User: A lysine projects from a helix at one side of this site, on a MaoC-like domain-containing protein from Bacillaceae. How does the starting nanobody meet it?

Target: MISFYEEMEIEITEHLVKQYAAVSGDTNPIHLLKAAANQAGFPIQVAHGMLSMAMGAKIISPLLLNGWMLSNYKMTFSSPLFVYDILRLKTEMVTQTNQRISLKAIGENQHRDRVVCGKIEFRNE

Nanobody: QVQLQESGGGLVQAGGSLRLSCAASGSSLTPDAAGWYRQAPGKQREFVAISYKGKTYYAGSVKGRFTISRDNAKNTVYLQMNSLEPEDTAVYYCNVWLNKVDYWGQGTQVTVSA

Predicted starting complex, target first:
Amino acid sequence: MISFYEEMEIEITEHLVKQYAAVSGDTNPIHLLKAAANQAGFPIQVAHGMLSMAMGAKIISPLLLNGWMLSNYKMTFSSPLFVYDILRLKTEMVTQTNQRISLKAIGENQHRDRVVCGKIEFRNE
Amino acid sequence: QVQLQESGGGLVQAGGSLRLSCAASGSSLTPDAAGWYRQAPGKQREFVAISYKGKTYYAGSVKGRFTISRDNAKNTVYLQMNSLEPEDTAVYYCNVWLNKVDYWGQGTQVTVSA
Repeated sequence: MISFYEEMEIEITEHLVKQYAAVSGDTNPIHLLKAAANQAGFPIQVAHGMLSMAMGAKIISPLLLNGWMLSNYKMTFSSPLFVYDILRLKTEMVTQTNQRISLKAIGENQHRDRVVCGKIEFRNE
Repeated sequence: QVQLQESGGGLVQAGGSLRLSCAASGSSLTPDAAGWYRQAPGKQREFVAISYKGKTYYAGSVKGRFTISRDNAKNTVYLQMNSLEPEDTAVYYCNVWLNKVDYWGQGTQVTVSA
């Protein structure tokens, strides 16, 4: 039986997004300034999509520590994730064999809007 | 063309409540989003709350204490502020986003005494 995080909740604060922008180098003003978000068609700043993937990578780290190799990590973004949202990430086992694990990752905000969905696959070769 | 008029500010003791109102005029269209920002002396304007497509969003510092609501028939947005703290002292600005244009009110002072 493999142990890993099944669920993680993250408050998307201005501070978190500014930190991510600095570390990642993605300083697109849509993430940092209301006016820029407004020009892009959003009422307030949008969080980086890659922030969601970074948090997803954190949730799967126990599998990597137990010798599983990441073979596929794909996420699809279906709704904007706003600064000031609360992101709840969870995984569901889709398949598990002695040689492969496939997970479905689902991210929802505090309103139960799906913002991201992903497929994460591992092999033990 | 859209004009915003805030009201309901004032002086209140810590633990008290206030209800801010913002009436919009100059357009019959319902805004896409309506919300509240605030600015304390010497600080930058900060997000408080927004209502967008039937959903509400709050700054972490006010979540659970403040409630935003809208009355579309009166073209008015409200901010119910409960359990007020001295750190909530600021000028509160109404914001309306309509057709990708931001409109701002003149602000209303809220002062919370210890």

Model: That lysine, target Lys34, meets binder Tyr37, Asn95, Asp102 and Trp104. The binder's CDR2 reaches target Pro43, Phe82 and His111, all in loops. Numbering runs sequentially along each chain, without an antibody scheme. Every structure and binding effect here is computed, not measured.

User: What does p.Asp102Glu do?

Model: Asp102, in the binder's CDR3, forms a salt bridge with target Lys34. The edit is predicted to diminish binding sharply, leaving no reliable pose. Since the charge is preserved, the extra length probably spoils the fit.

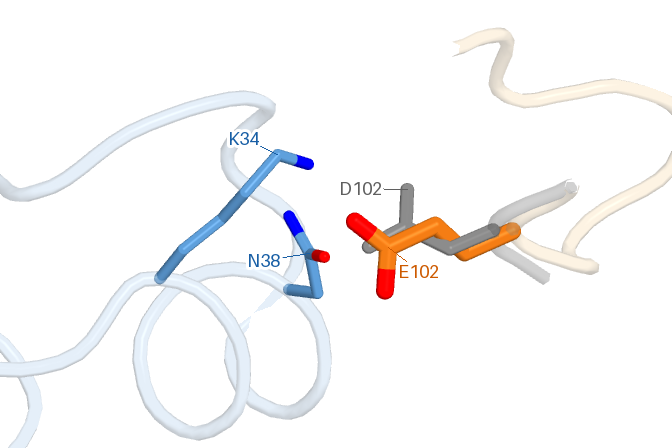
p.Asp102Glu overlaid on the earlier pose, with the old side chain gray, the new one orange, and target Lys34 and Asn38 blue. Only one of the repeated predictions is pictured each time, with dashes for its possible hydrogen bonds; some don't hold up in repeat predictions, and the text doesn't count them.

User: And p.Thr30Ile?

Model: Thr30, in CDR1, has no steady target contact. This step is predicted to diminish binding. Isoleucine finds no partner either, and binder Tyr52 loses target Phe82, suggesting an indirect effect on loop shape.

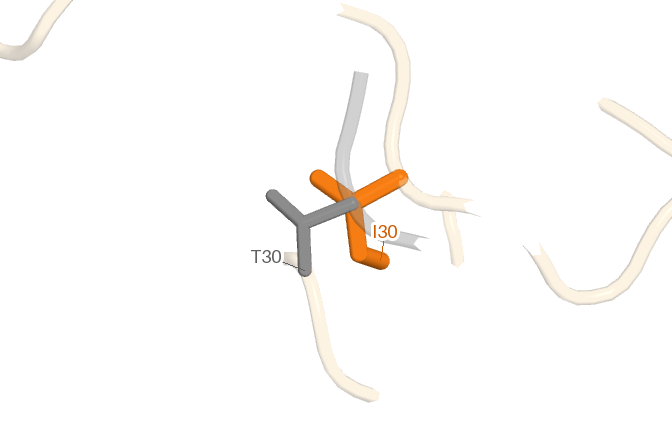
The site of p.Thr30Ile, with no target residue near enough to draw.

User: What about p.Lys55Thr?

Model: Lys55, in CDR2, rests against target His111 and pairs with Asp113. Threonine is predicted to diminish binding greatly. The complex becomes uncertain, plausibly because a short, neutral side chain cannot make that salt bridge.

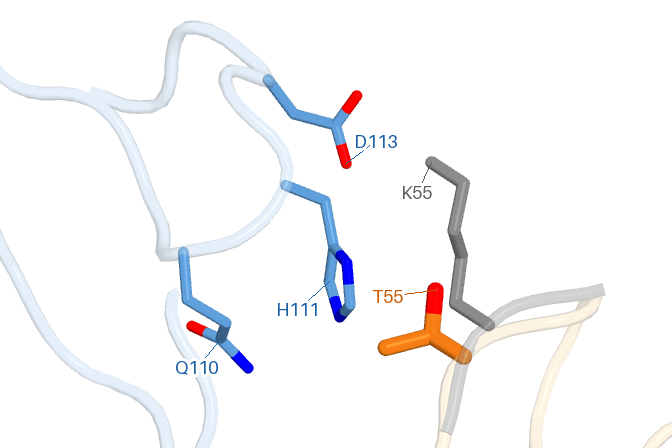
p.Lys55Thr beside target Gln110, His111 and Asp113.

User: How does p.Tyr52Leu fare?

Model: Tyr52, in CDR2, lies against target Pro43 and Phe82. Leucine is predicted to diminish binding severely, and no dependable arrangement emerges. Proline and phenylalanine both pack well against flat rings, which branched leucine probably cannot imitate.

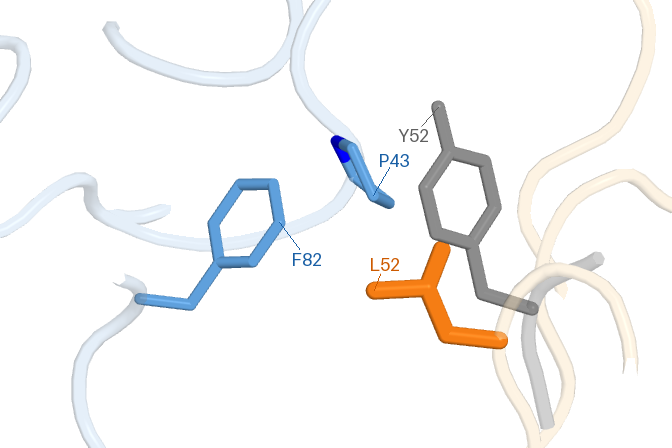
p.Tyr52Leu with target Pro43 and Phe82.

User: What happens with p.Lys55Asn?

Model: This again replaces the lysine touching target His111 and Asp113. It is predicted to diminish binding steeply, with no trustworthy pose. Hydrogen-bonding ability apparently cannot substitute for lysine's reach and charge.

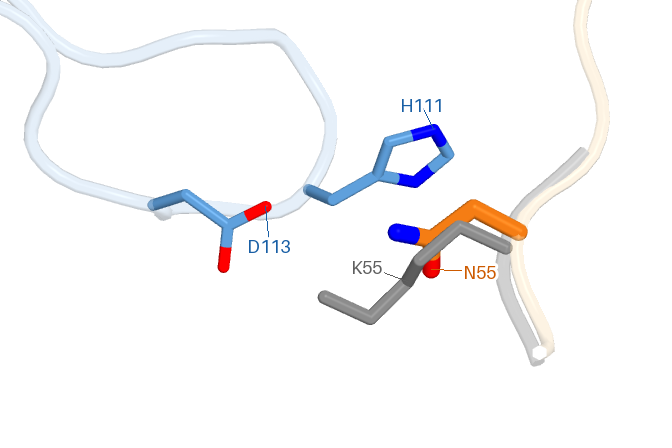
p.Lys55Asn near target His111 and Asp113.

User: And p.Tyr52Asp?

Model: Exchanging the ring beside target Pro43 and Phe82 for aspartate is predicted to diminish binding heavily. The binder's placement is unresolved. A small, charged group likely suits this nonpolar patch poorly.

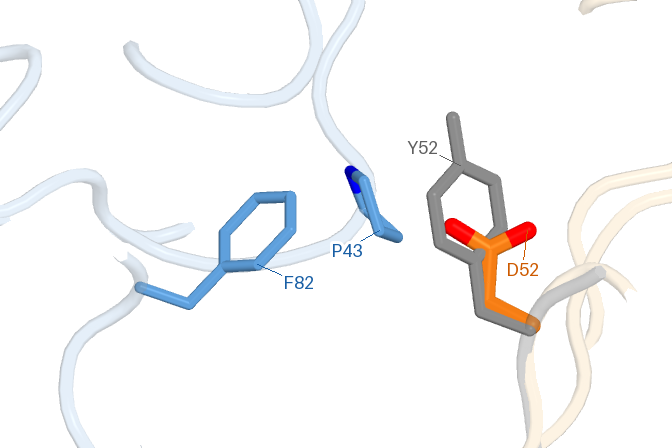
p.Tyr52Asp laid onto the earlier pose, by target Pro43 and Phe82.

User: What does p.Trp97Asn change?

Model: Trp97, in CDR3, covers target Gly41, Phe42 and Pro43. Asparagine is predicted to diminish binding drastically. No convincing complex results, perhaps because the target loop loses its hydrophobic cover.

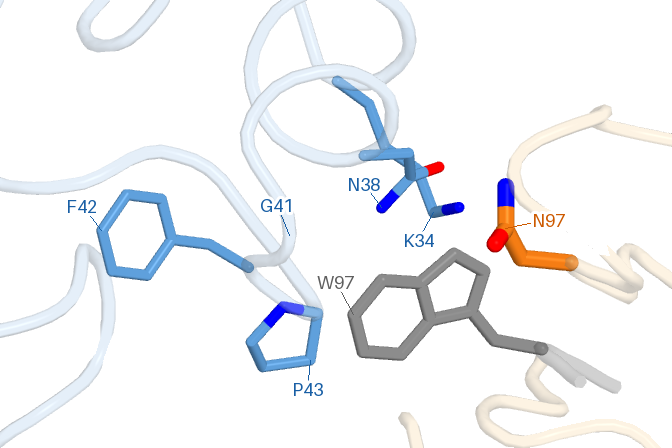
p.Trp97Asn among target Lys34, Asn38, Gly41, Phe42 and Pro43.

User: How about p.Tyr57Glu?

Model: Tyr57, in CDR2, touches target Phe82, Asp85 and His111. Glutamate is predicted to diminish binding sharply, and its contacts cannot be assigned reliably. It removes a ring and may repel Asp85. The starting sequence remains the working design.

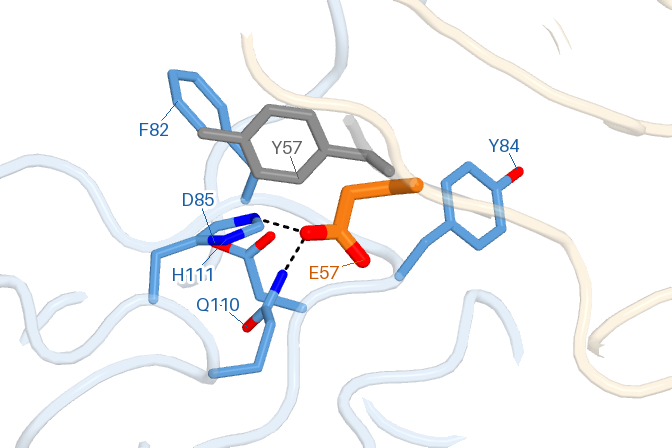
p.Tyr57Glu facing target Phe82, Tyr84, Asp85 and His111.

User: And p.Tyr52Trp?

Model: Enlarging the ring against target Pro43 and Phe82 is predicted to boost binding. Tryptophan keeps both and adds target Phe42, while binder Ala33 gains target Pro43 and binder Tyr57 gains target Ile44. The broader ring seems to seat the surfaces more closely. This edit enters the working design.

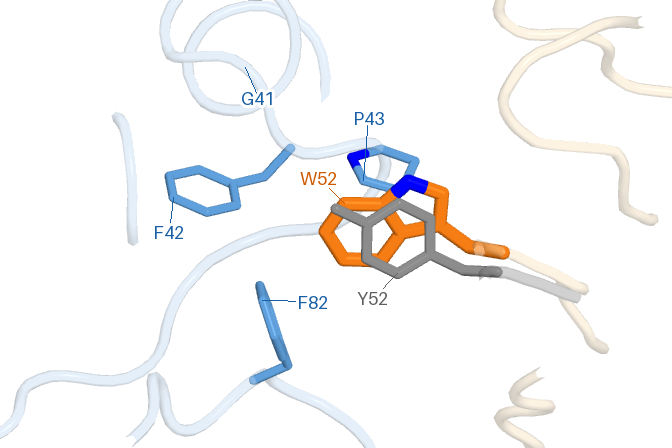
p.Tyr52Trp with target Gly41, Phe42, Pro43 and Phe82.

User: What follows from p.Tyr57Leu?

Model: Binder Tyr57 now touches target Ile44, Asp85 and His111. Relative to the new working design, leucine is predicted to diminish binding. It meets target Phe82 and Tyr84 instead; binder Ala33 loses target Pro43, and binder Trp52 loses target Phe42. Leucine probably spans this patch less well than a ring, and is dropped.

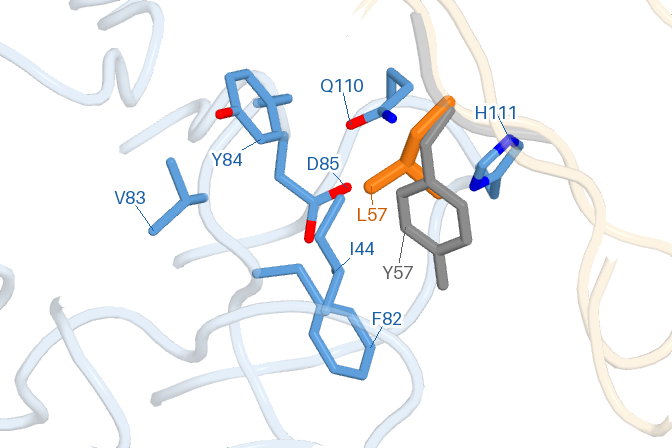
p.Tyr57Leu amid target Ile44, Phe82, Tyr84, Asp85 and His111.

User: What about p.Asp102Tyr?

Model: Binder Asp102 now hydrogen-bonds to target Asn38 besides pairing with Lys34. Tyrosine is predicted to diminish binding greatly, leaving the pose in doubt. Lost charge and added bulk could both contribute.

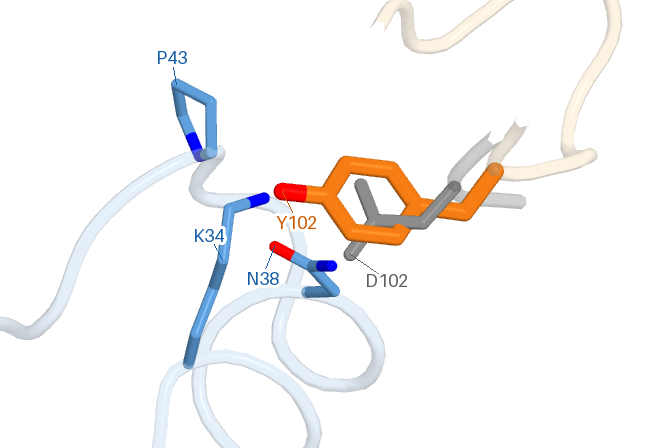
p.Asp102Tyr superimposed on the earlier pose, near target Lys34, Asn38 and Pro43.

User: How does p.Tyr57Trp fare?

Model: It replaces the tyrosine against target Ile44, Asp85 and His111, and is predicted to boost binding. Tryptophan retains those partners, adds target Phe82 and Tyr84, and hydrogen-bonds to Asp85. Its indole likely suits this mixed patch by combining a wide face with an NH donor. The working design now carries Trp52 and Trp57.

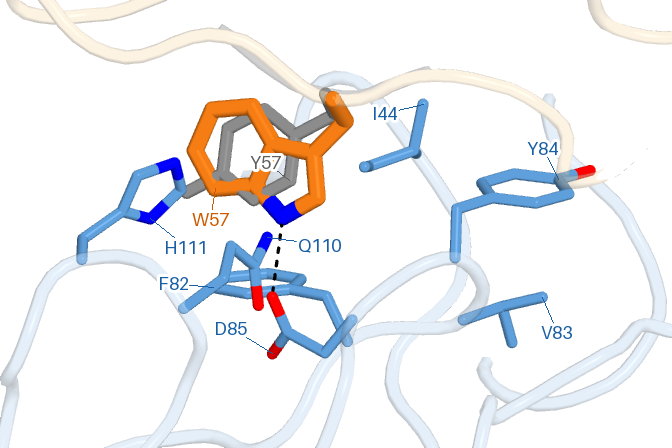
p.Tyr57Trp amid target Ile44, Phe82, Tyr84, Asp85 and His111.

User: And p.Asp102Leu?

Model: Binder Asp102 still holds target Lys34 and Asn38. This step is predicted to diminish binding severely, with no credible pose. Leucine branches like aspartate but can make neither polar bond, so shape alone appears insufficient.

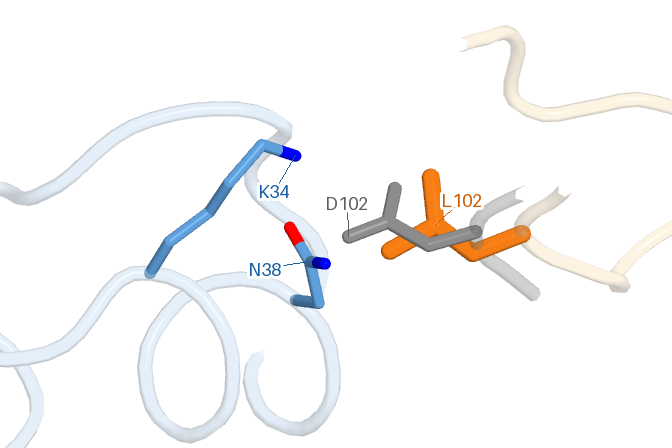
p.Asp102Leu placed on the earlier pose, beside target Lys34 and Asn38.

User: What does p.Ala33Val do?

Model: Ala33, in CDR1, sits against target Pro43. Valine is predicted to diminish binding by a wide margin. It still touches Pro43, but binder Trp97 trades target Gly41 and Phe42 for Gln39. The added methyl groups may crowd a tight spot and shift nearby packing. Alanine stays.

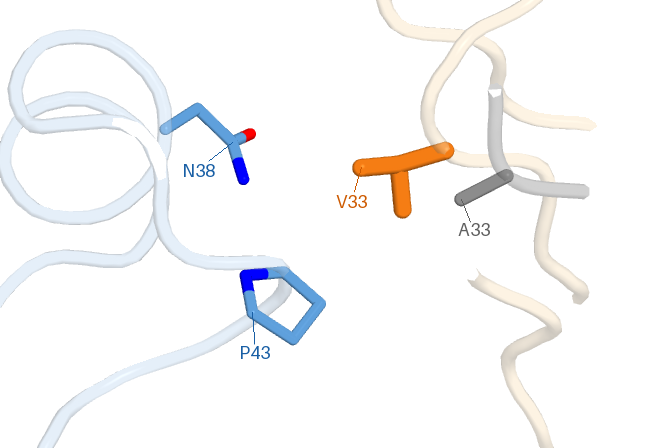
p.Ala33Val next to target Asn38 and Pro43.

User: How about p.Tyr58Met?

Model: Tyr58, in CDR2, only grazes target Tyr84. Predicted binding is essentially unchanged. Methionine brushes the same residue, suggesting a peripheral position, and is not carried forward.

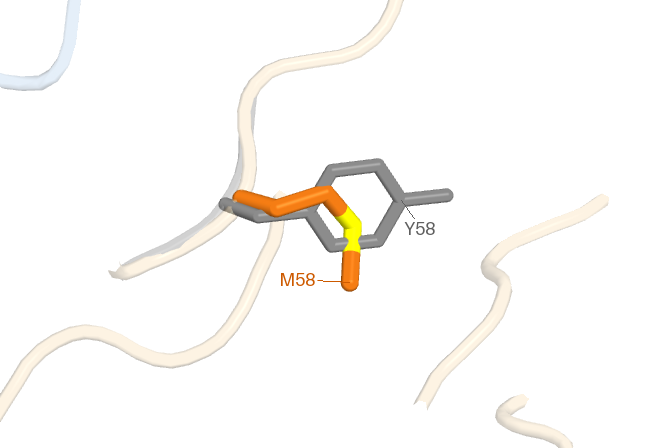
The site of p.Tyr58Met, with no target residue within drawing range.

User: And p.Trp97Leu?

Model: Binder Trp97 now covers target Asn38, Gly41, Phe42 and Pro43. Binding is predicted to hold about level. Leucine keeps Asn38 and Pro43, and binder Lys100 gains a backbone hydrogen bond to target Gln39. Given the asparagine result, hydrophobic cover may matter more than a ring, though that step used an earlier design and the new bond may compensate here. The working design keeps Trp97.

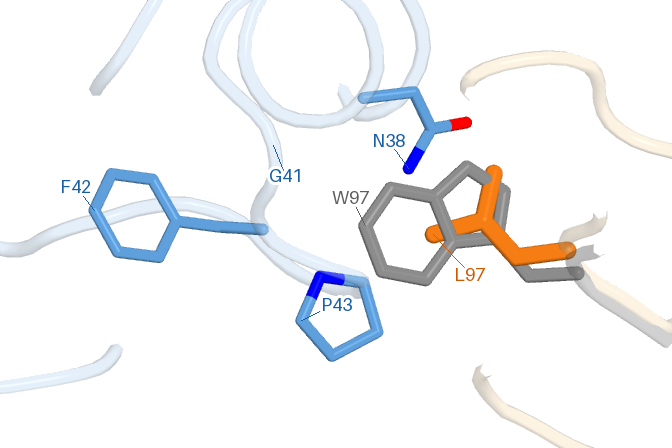
p.Trp97Leu with target Asn38, Gly41, Phe42 and Pro43.

User: What happens with p.Tyr58His?

Model: Binder Tyr58 skims target Tyr84, and histidine is predicted to leave binding much the same. Its contact is just as faint, so side-chain chemistry probably counts for little here. Tyrosine remains.

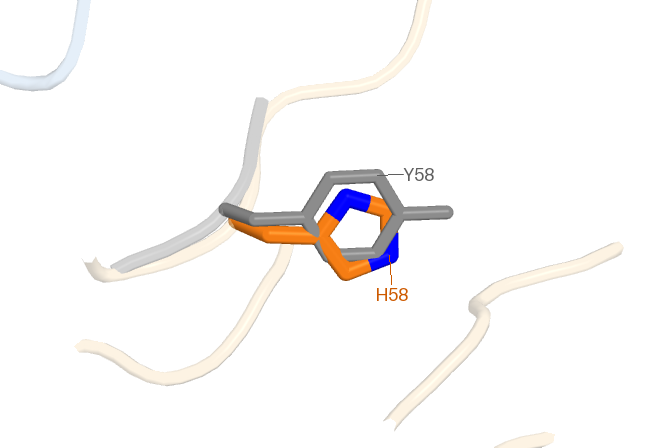
The site of p.Tyr58His, with no target residue close enough to show.

User: Which design comes out best overall?

Model: The one carrying p.Tyr52Trp + p.Tyr57Trp, a pair predicted to boost binding greatly over the start, with a confidently modelled interface.

Its sequence: QVQLQESGGGLVQAGGSLRLSCAASGSSLTPDAAGWYRQAPGKQREFVAISWKGKTWYAGSVKGRFTISRDNAKNTVYLQMNSLEPEDTAVYYCNVWLNKVDYWGQGTQVTVSA

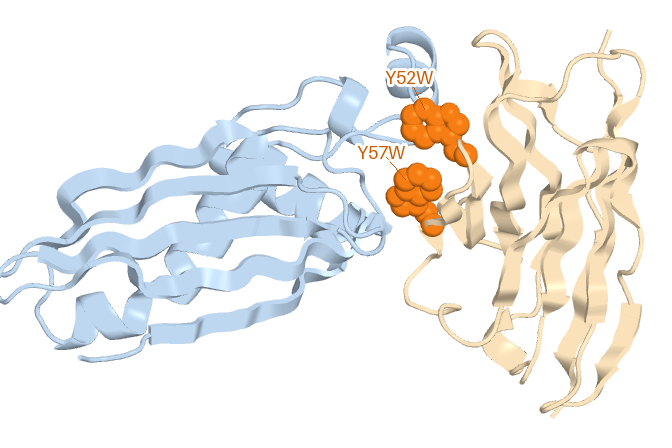
The whole final complex, with the target pale blue, the binder pale orange, and the side chains from p.Tyr52Trp + p.Tyr57Trp as orange spheres.

User: What does this target want from a binder?

Model: The predictions favor broad aromatic side chains in CDR2: Trp52 against target Pro43 and Phe82, and Trp57 across target Ile44, Phe82, Tyr84 and His111, with a hydrogen bond to Asp85. They also favor well-matched charges, with short binder Asp102 meeting target Lys34 and Asn38, and long binder Lys55 reaching target Asp113. Beside target Pro43, they prefer small alanine at binder position 33 and a hydrophobic residue at 97, either tryptophan or leucine. Binder Tyr37, Phe47, Ile50, Thr56, Lys63, Asn95 and Trp104 also make contacts, but no step tests them.

The modelled results argue against leucine or acids at binder positions 52 and 57, neutralizing either salt bridge, lengthening Asp102, enlarging Ala33, or placing asparagine at 97. Position 58 appears tolerant, but isoleucine at 30 is disfavored, so even a residue without a steady contact may matter.